The target was cell division protein ZapA from unclassified Candidatus Dependentiae.

Target sequence, possibly a single domain: MKQEVEHYSVTICGEVYSLISDEGSGTVGELASHVDSLMKQVSNRMKSPDQKKAAVMVALMLAREVRLLEKTVLQNYQKSEYLIDLIDREISAL

Starting nanobody (VHH), numbered sequentially like the target: QVQLVESGGGLVQAGGSLRLSCAASGSISSIRMMGWYRQAPGKQRELVAAIALSGYIYYADSVKGRFTLSRDNAKNTVYLQMNSLKPEDTAVYYCNVRSTHQYWGQGTQVTVSS

Co-folded model of the target and the binder:
């Protein structure tokens, strides 16, 4: 359930960030935890930890996930049109 | 909240080309997808092509290689370049924009004669 826009504070890799969201504190907390986990995974693979580079890598990882989801969503939009057409033909044949 | 202005369309001979455009205005910051559907008389509408926020583009199999969708982010406008048109491409083409809500253009007629 969406709420009015509110201010939140989250901690990622020990640093506090302020953000605005209409998603509620539970969702904001889950998103921050997810980003924190990705930052740690990327940082652990780096020989010389660099928080800026780790953040850029996390942003790229998330951008890739968005692209994959977009492909799936657009394929589902086409499948939905096909299924609606099939159902309409079946109903008309009754 | 989102207004769509479609242009292009018309009558063209088979093998010809047309370019459709759709400009979005209003509450455009939340748009996640822009594209085109089409509907021929007596048929169900179909998704022709769509471009997502990341730049991923979907094409229906029936138009791949002949239609090209592009986006001008500065103008919040998508273009559908339709080449090698066939009579079966005849339809009303609708701009479609998706955000938290779905918005439709009024439609533009494309007629391909043999």
């Amino acid at each position: 359930m969406k709420q009015e826009v509110e201010h939140y504070s989250v901690t990622i890799c020990g640093e506090v960030y302020s953000l605005i969201s209409d998603e509620g504190s539970g969702t904001v907390g889950e998103l921050a935890s997810h980003v924190d986990s990705l930052m740690k995974q990327v940082s652990n693979r780096m020989k010389s930890p660099d928080q800026k580079k780790a953040a850029v890598m996390v942003a790229l990882m998330l951008a890739r996930e968005v692209r994959l989801l977009e492909k799936t969503v657009l394929q589902n939009y086409q499948k939905s049109e096909y299924l609606i057409d099939l159902i309409d033909r079946e109903i008309s044949a009754l | 909240q989102v207004q769509l202005v479609e242009s292009g369309g018309g009558l063209v001979q088979a093998g010809g080309s047309l370019r459709l455009s759709c400009a979005a205005s209003g509450s455009i910051s939340s748009i996640r997808m822009m594209g085109w559907y089409r509907q021929a008389p007596g048929k169900q509408r179909e998704l022709v092509a769509a471009i997502a926020l990341s730049g991923y583009i979907y094409y229906a199999d029936s138009v791949k290689g002949r239609f090209t969708l592009s986006r001008d982010n500065a103008k919040n406008t998508v273009y559908l370049q339709m080449n090698s048109l066939k009579p079966e491409d005849t339809a009303v083409y609708y701009c479609n924009v998706r955000s938290t809500h779905q918005y439709w253009g009024q439609g533009t007629q494309v007629t391909v004669s043999s």

Nothing here rests on measurement, since every structure and every effect on binding was predicted by computation.

## Glutamine at 56

The first variant carried Y56Q in the binder's CDR2, a swap predicted to destabilize binding. The tyrosine had rested against target R67, K71 and L74, whereas the variant could not be placed reliably. Glutamine probably covered the leucine and the hydrocarbon stems of the basic residues less well than a broad ring.

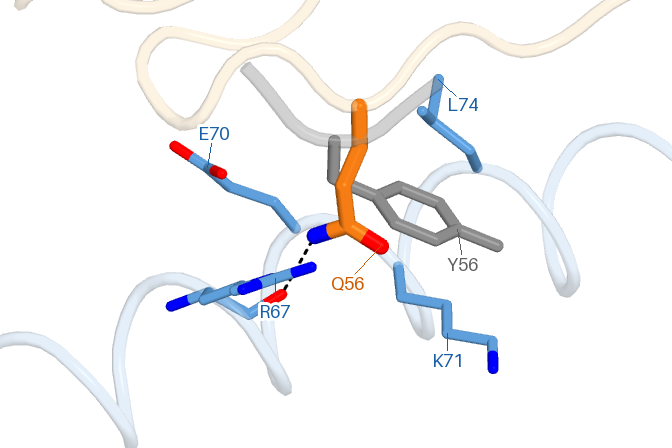
Y56Q beside target R67, E70, K71 and L74, with the old side chain gray, the new one orange and target residues blue. These views use one predicted model apiece and draw its polar contacts as dashes; the text counts only contacts that most of the models share.

## Positions 56 and 98

With Y56M and R98P, binding was expected to be far poorer, and no dependable model of the complex emerged. Methionine replaced the CDR2 ring, while proline removed a CDR3 arginine that had leaned on target Y77. Proline might also have distorted the loop, but the two effects could not be separated.

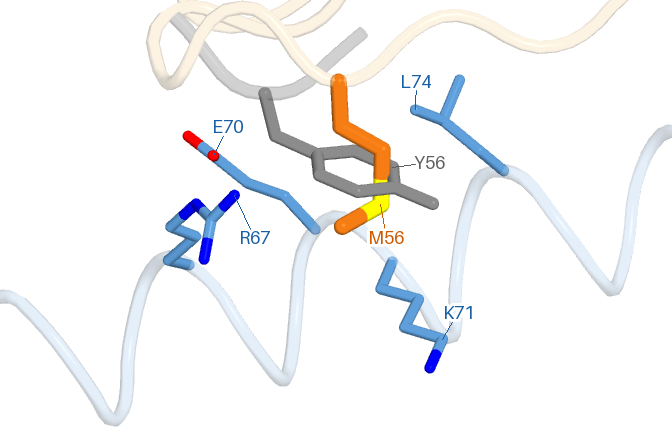
Y56M beside target R67, E70, K71 and L74.

## Glycine at 56

With Y56G, the predicted association deteriorated sharply, and the binder's position became uncertain. Glycine left no side chain to cover target R67, K71 and L74, and may also have loosened CDR2.

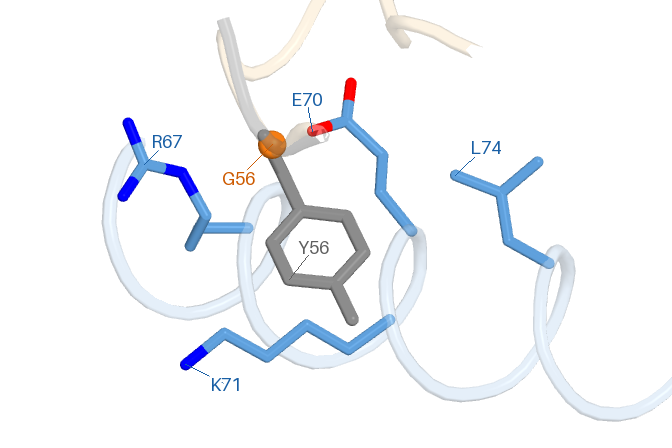
Y56G near target R67, E70, K71 and L74, overlaid on the earlier pose.

## Positions 56, 58 and 98

Y56D, Y58L and R98Y gave a much worse predicted binder, with no trustworthy placement. Both CDR2 rings that had touched target L74 were gone, as was the arginine beside target Y77. Aspartate near target E70 might have added repulsion, although no swap could be blamed individually.

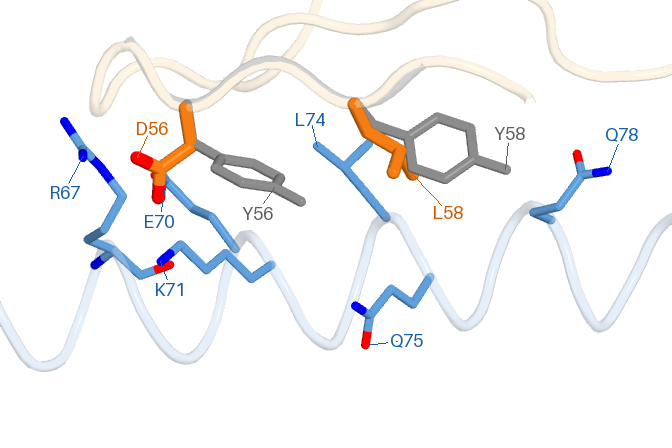
Y56D and Y58L near target R67, E70, K71, L74, Q75 and Q78, overlaid on the earlier pose.

## Positions 52, 53 and 54

Introduced together into CDR2, A52M, L53K and S54W improved predicted binding. Alanine had touched only target E70, whereas methionine also reached V73 and L74. Tryptophan gave up serine's side-chain hydrogen bonds to target R67 and E70, but kept the backbone bonds and lay against V66 and E70. Lysine preserved the backbone bond from position 53 to E70.

Elsewhere, binder L47 met target L74 and binder Q44 engaged Y82 and D85, while Y56 lost touch with R67. Broader nonpolar coverage of the helix plausibly explained the gain, and all three swaps were carried forward as the current lead.

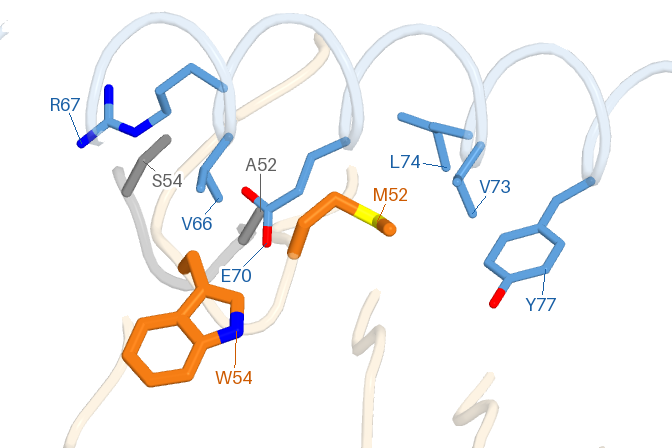
A52M and S54W beside target V66, R67, E70, V73, L74 and Y77.

## Positions 52 and 55

For M52N with G55Q, the computed verdict was strong destabilization, and the complex could not be modelled with confidence. Asparagine put a short polar group where methionine had covered target V73 and L74, a likely mismatch. Glutamine replaced a glycine whose backbone had bonded to target E70, and its share of the loss was unknown.

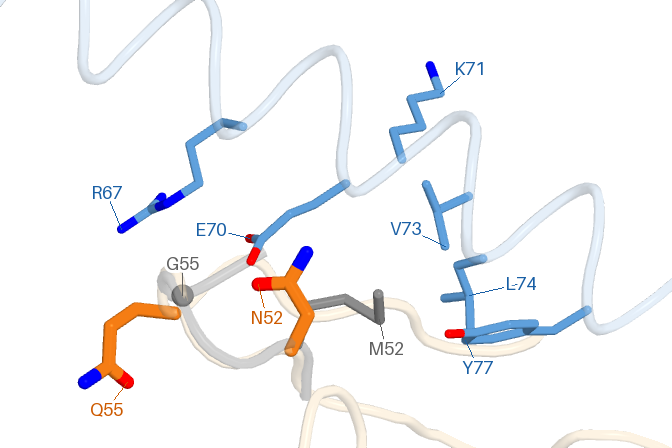
M52N and G55Q near target R67, E70, K71, V73, L74 and Y77, overlaid on the earlier pose.

## Positions 52, 98 and 101

Once M52L, R98Y and H101G were made, binding was expected to be much weaker, and no reliable arrangement was found. Leucine kept position 52 nonpolar but was branched and shorter. Tyrosine could not reproduce the salt bridge that binder R98 made with target E81 in the current lead. Binder H101 had lacked a steady contact, so any effect there was probably indirect.

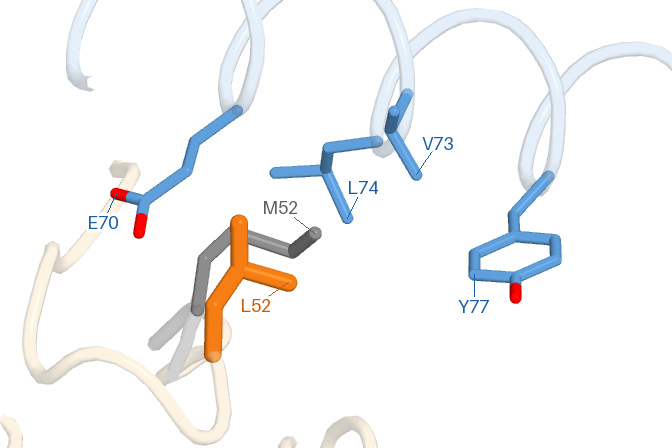
M52L beside target E70, V73, L74 and Y77.

## Positions 55, 56 and 58

With G55L, Y56F and Y58D, the modelled association deteriorated. Leucine only grazed target E70, losing glycine's backbone bond, and binder W54 lost its bond to R67. Phenylalanine kept the tyrosine's contacts and added target R67. Aspartate scarcely reached target L74 and lost the contact and hydrogen bond with Q78, so several losses may have contributed.

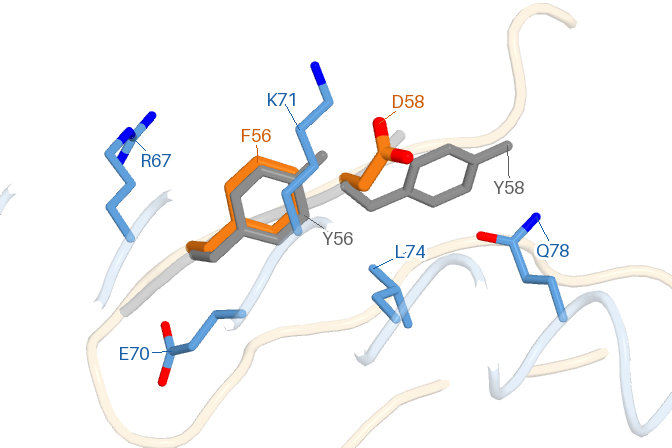
Y56F and Y58D beside target R67, E70, K71, L74 and Q78.

## Positions 54 and 56

W54L and Y56W made a worse binder in the prediction. Leucine still touched target V66, but no longer lay against E70 or bonded to R67. Tryptophan at 56 reached R67, yet the backbone bonds from binder positions 55 and 56 to E70 disappeared, as did the packing of Y58 against target Q78. Relocating the bulk seemed to have unsettled the loop.

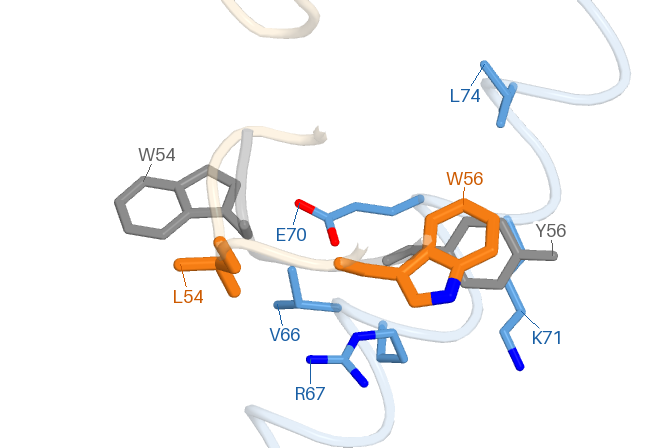
W54L and Y56W beside target V66, R67, E70, K71 and L74.

## Valine at 56

On its own, Y56V impaired predicted binding. Valine touched target R67, E70, K71 and L74 but lost the backbone bond to E70. Although binder W54 gained target A63, M33 and L47 left L74 and Q44 left Y82, suggesting that the smaller side chain had let the binder shift.

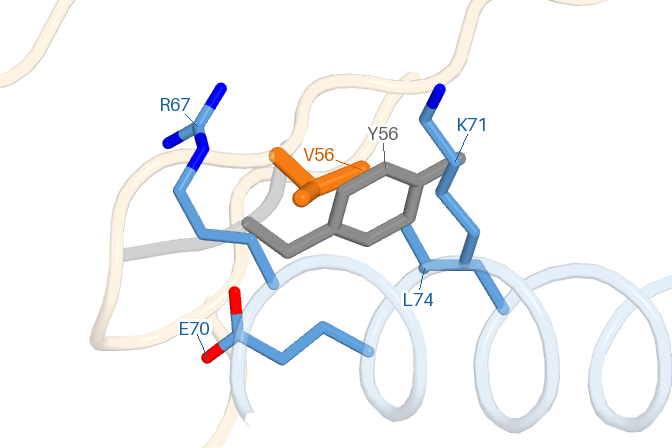
Y56V beside target R67, E70, K71 and L74.

## Positions 54, 56 and 98

The combination of W54E, Y56N and R98M was predicted to be highly destabilizing and yielded no credible pose. It removed two rings from the target helix and the charge that had paired with target E81. The new glutamate may also have been repelled by target E70.

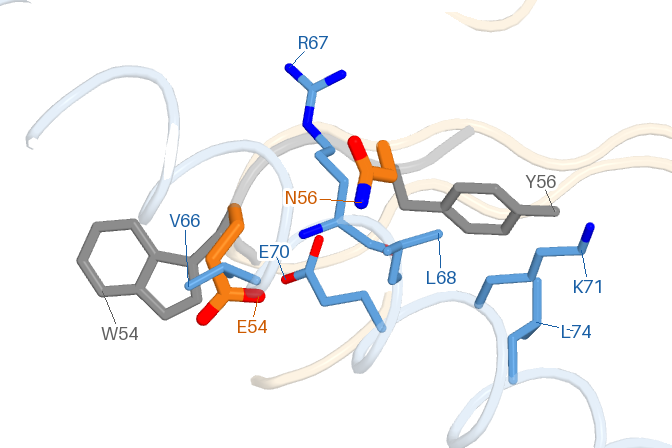
W54E and Y56N near target V66, R67, L68, E70, K71 and L74, overlaid on the earlier pose.

## Positions 54 and 98

With W54L and R98P, binding was expected to be far poorer, and the docking was unresolved. The same leucine had earlier allowed a defined complex alongside Y56W. Suspicion therefore fell on the proline, which removed arginine's contacts with target Y77 and E81, though it was never tested alone.

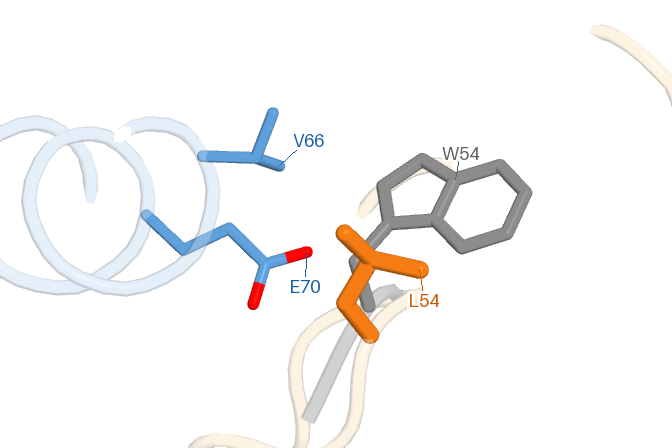
W54L beside target V66 and E70.

## Positions 54, 56 and 58

With W54Y, Y56D and Y58E, the computed association deteriorated severely, leaving the interface undefined. Position 54 stayed aromatic, but two acids replaced the tyrosines over target L74. Carboxylates are costly to bury against leucine, and nearby target E70 may have compounded the problem.

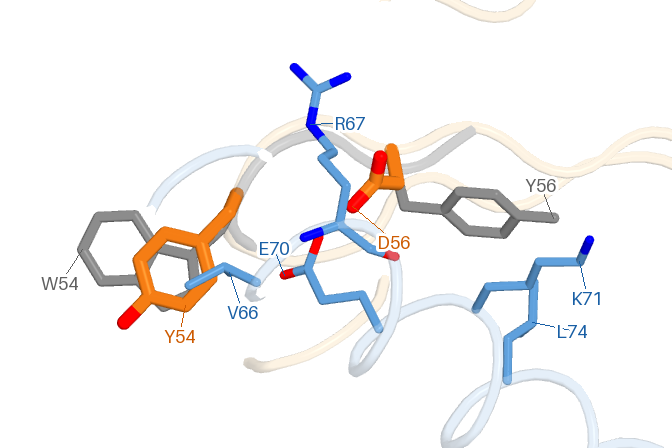
W54Y and Y56D near target V66, R67, E70, K71 and L74, overlaid on the earlier pose.

## Positions 55 and 58

G55R and Y58F brought essentially no change in predicted binding and were not retained. Arginine kept the backbone bond to target E70, while phenylalanine held L74 but released Q78. Binder Y37 gained a hydrogen bond to target E81, as Q44, A50 and W54 lost contacts with Y82, L74 and R67, respectively. The Q78 contact appeared dispensable, unless the gain had masked its loss.

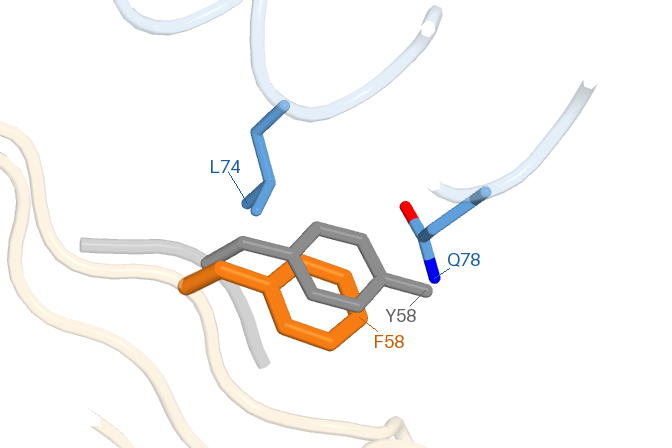
Y58F beside target L74 and Q78.

## Phenylalanine at 56

Introduced alone, Y56F impaired modelled binding. The ring still met target E70, K71 and L74, and the backbone bond to E70 survived, so local contacts did not explain the result. Binder W54 lost its bond to target R67 and Q44 its contact with Y82, hinting at a small displacement.

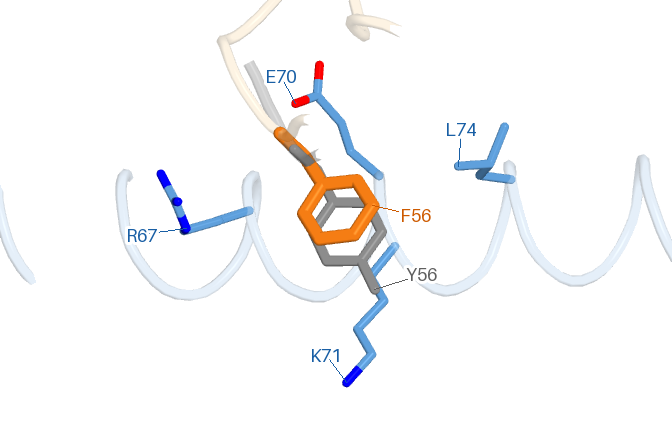
Y56F beside target R67, E70, K71 and L74.

## Positions 32 and 102

For R32I in CDR1 with Q102R in CDR3, the predicted verdict was stabilization. Position 32 only brushed target Y77 before and after. At 102, a hydrogen bond to target E81 became a salt bridge, and the longer side chain also lay against I84. Binder Y56 regained target R67, while W54 lost its bond to R67 and Y58 released Q78.

Charge pairing with E81 was the more evident explanation, although neither swap was isolated. Both entered the current lead.

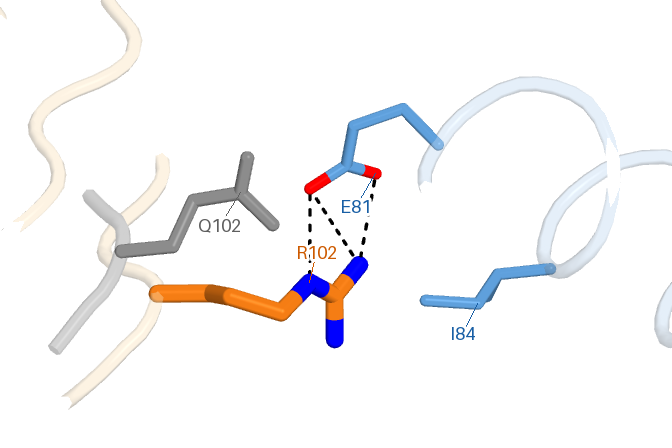
Q102R beside target E81 and I84.

## Positions 56 and 102

If Y56W and R102Y were made, binding was predicted to be far poorer, with no convincing placement of the binder. Tyrosine at 102 could not form the salt bridge to target E81, and the larger ring at 56 may have crowded the loop against E70. Either could have contributed.

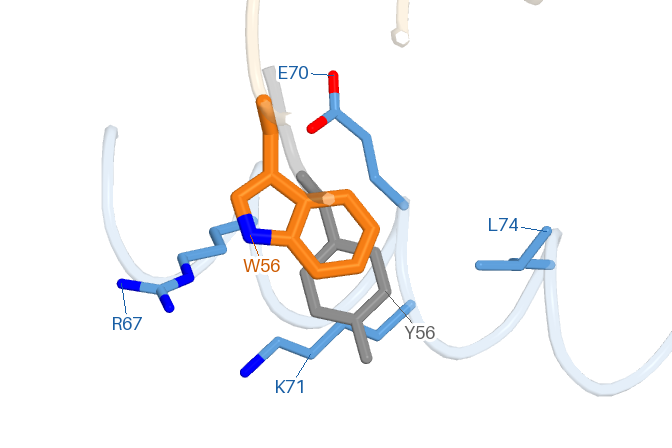
Y56W beside target R67, E70, K71 and L74.

## Positions 33 and 54

With M33N and W54R, the predicted association deteriorated greatly, and the binding geometry was uncertain. The CDR1 methionine had covered target L74 and Y77, and the tryptophan V66 and E70. Polar replacements probably suited these largely nonpolar contacts poorly, even with an acid available to pair with the arginine.

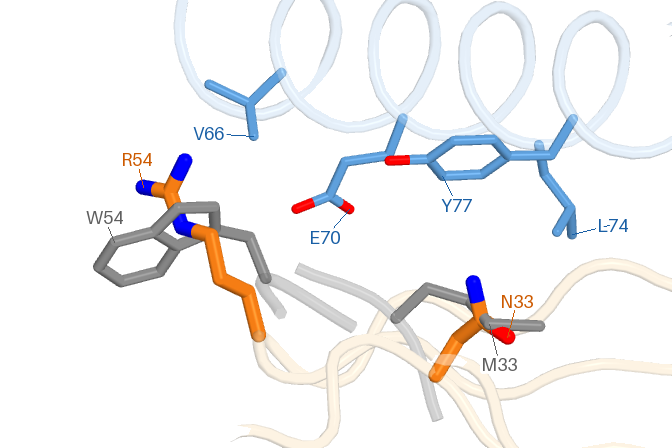
M33N and W54R beside target V66, E70, L74 and Y77.

## Isoleucine at 55

G55I produced a better predicted binder and became the current lead. Glycine had offered only a backbone bond to target E70. Isoleucine kept it and added contacts with target A63, V66 and R67, which apparently outweighed the loss of binder Q44's hydrogen bond to D85. Leucine had made no such contacts, perhaps because of its different branching or its accompanying swaps.

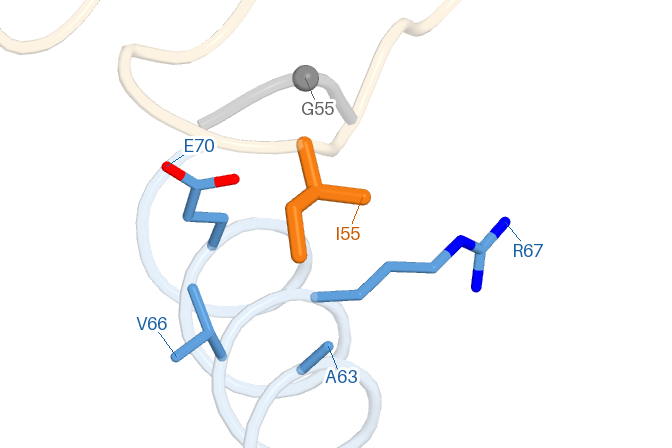
G55I beside target A63, V66, R67 and E70.

## The resulting design

The best design overall combined R32I, A52M, L53K, S54W, G55I and Q102R. It was predicted to bind far better than the starting nanobody, through a confidently modelled interface.

Its sequence: QVQLVESGGGLVQAGGSLRLSCAASGSISSIIMMGWYRQAPGKQRELVAAIMKWIYIYYADSVKGRFTLSRDNAKNTVYLQMNSLKPEDTAVYYCNVRSTHRYWGQGTQVTVSS

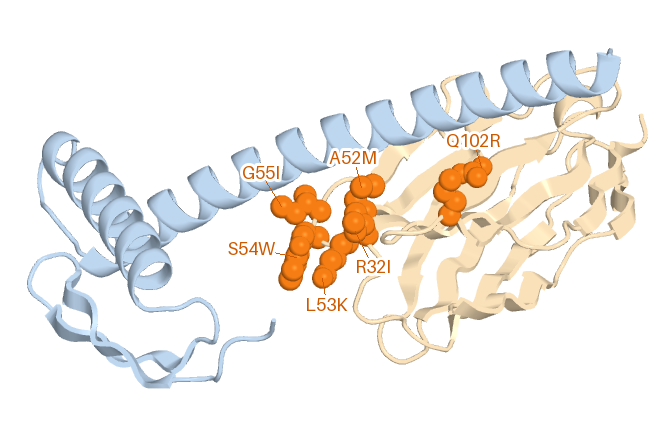
The final complex, with the target pale blue, the binder pale orange and side chains differing from the start as orange spheres.

The predictions favored nonpolar coverage of the target's helical surface, supported by backbone hydrogen bonds from binder positions 53 to 56 to target E70. Binder M52 covered target V73 and L74, W54 covered V66, and I55 extended the patch to A63 and R67. Tyrosine was preferred at 56, where even phenylalanine fared worse. Binder M33 lay against target L74 and Y77, and L47, A50 and a ring at 58 also gathered around L74.

Further along, the models favored arginine at binder position 102, pairing with target E81 and resting on I84, and retention of R98 beside Y77. The predictions argued against replacing Y56, placing acids at 54, 56 or 58, putting polar residues at 33 or 52, and removing either CDR3 arginine, although only the first of these cautions rested on single swaps.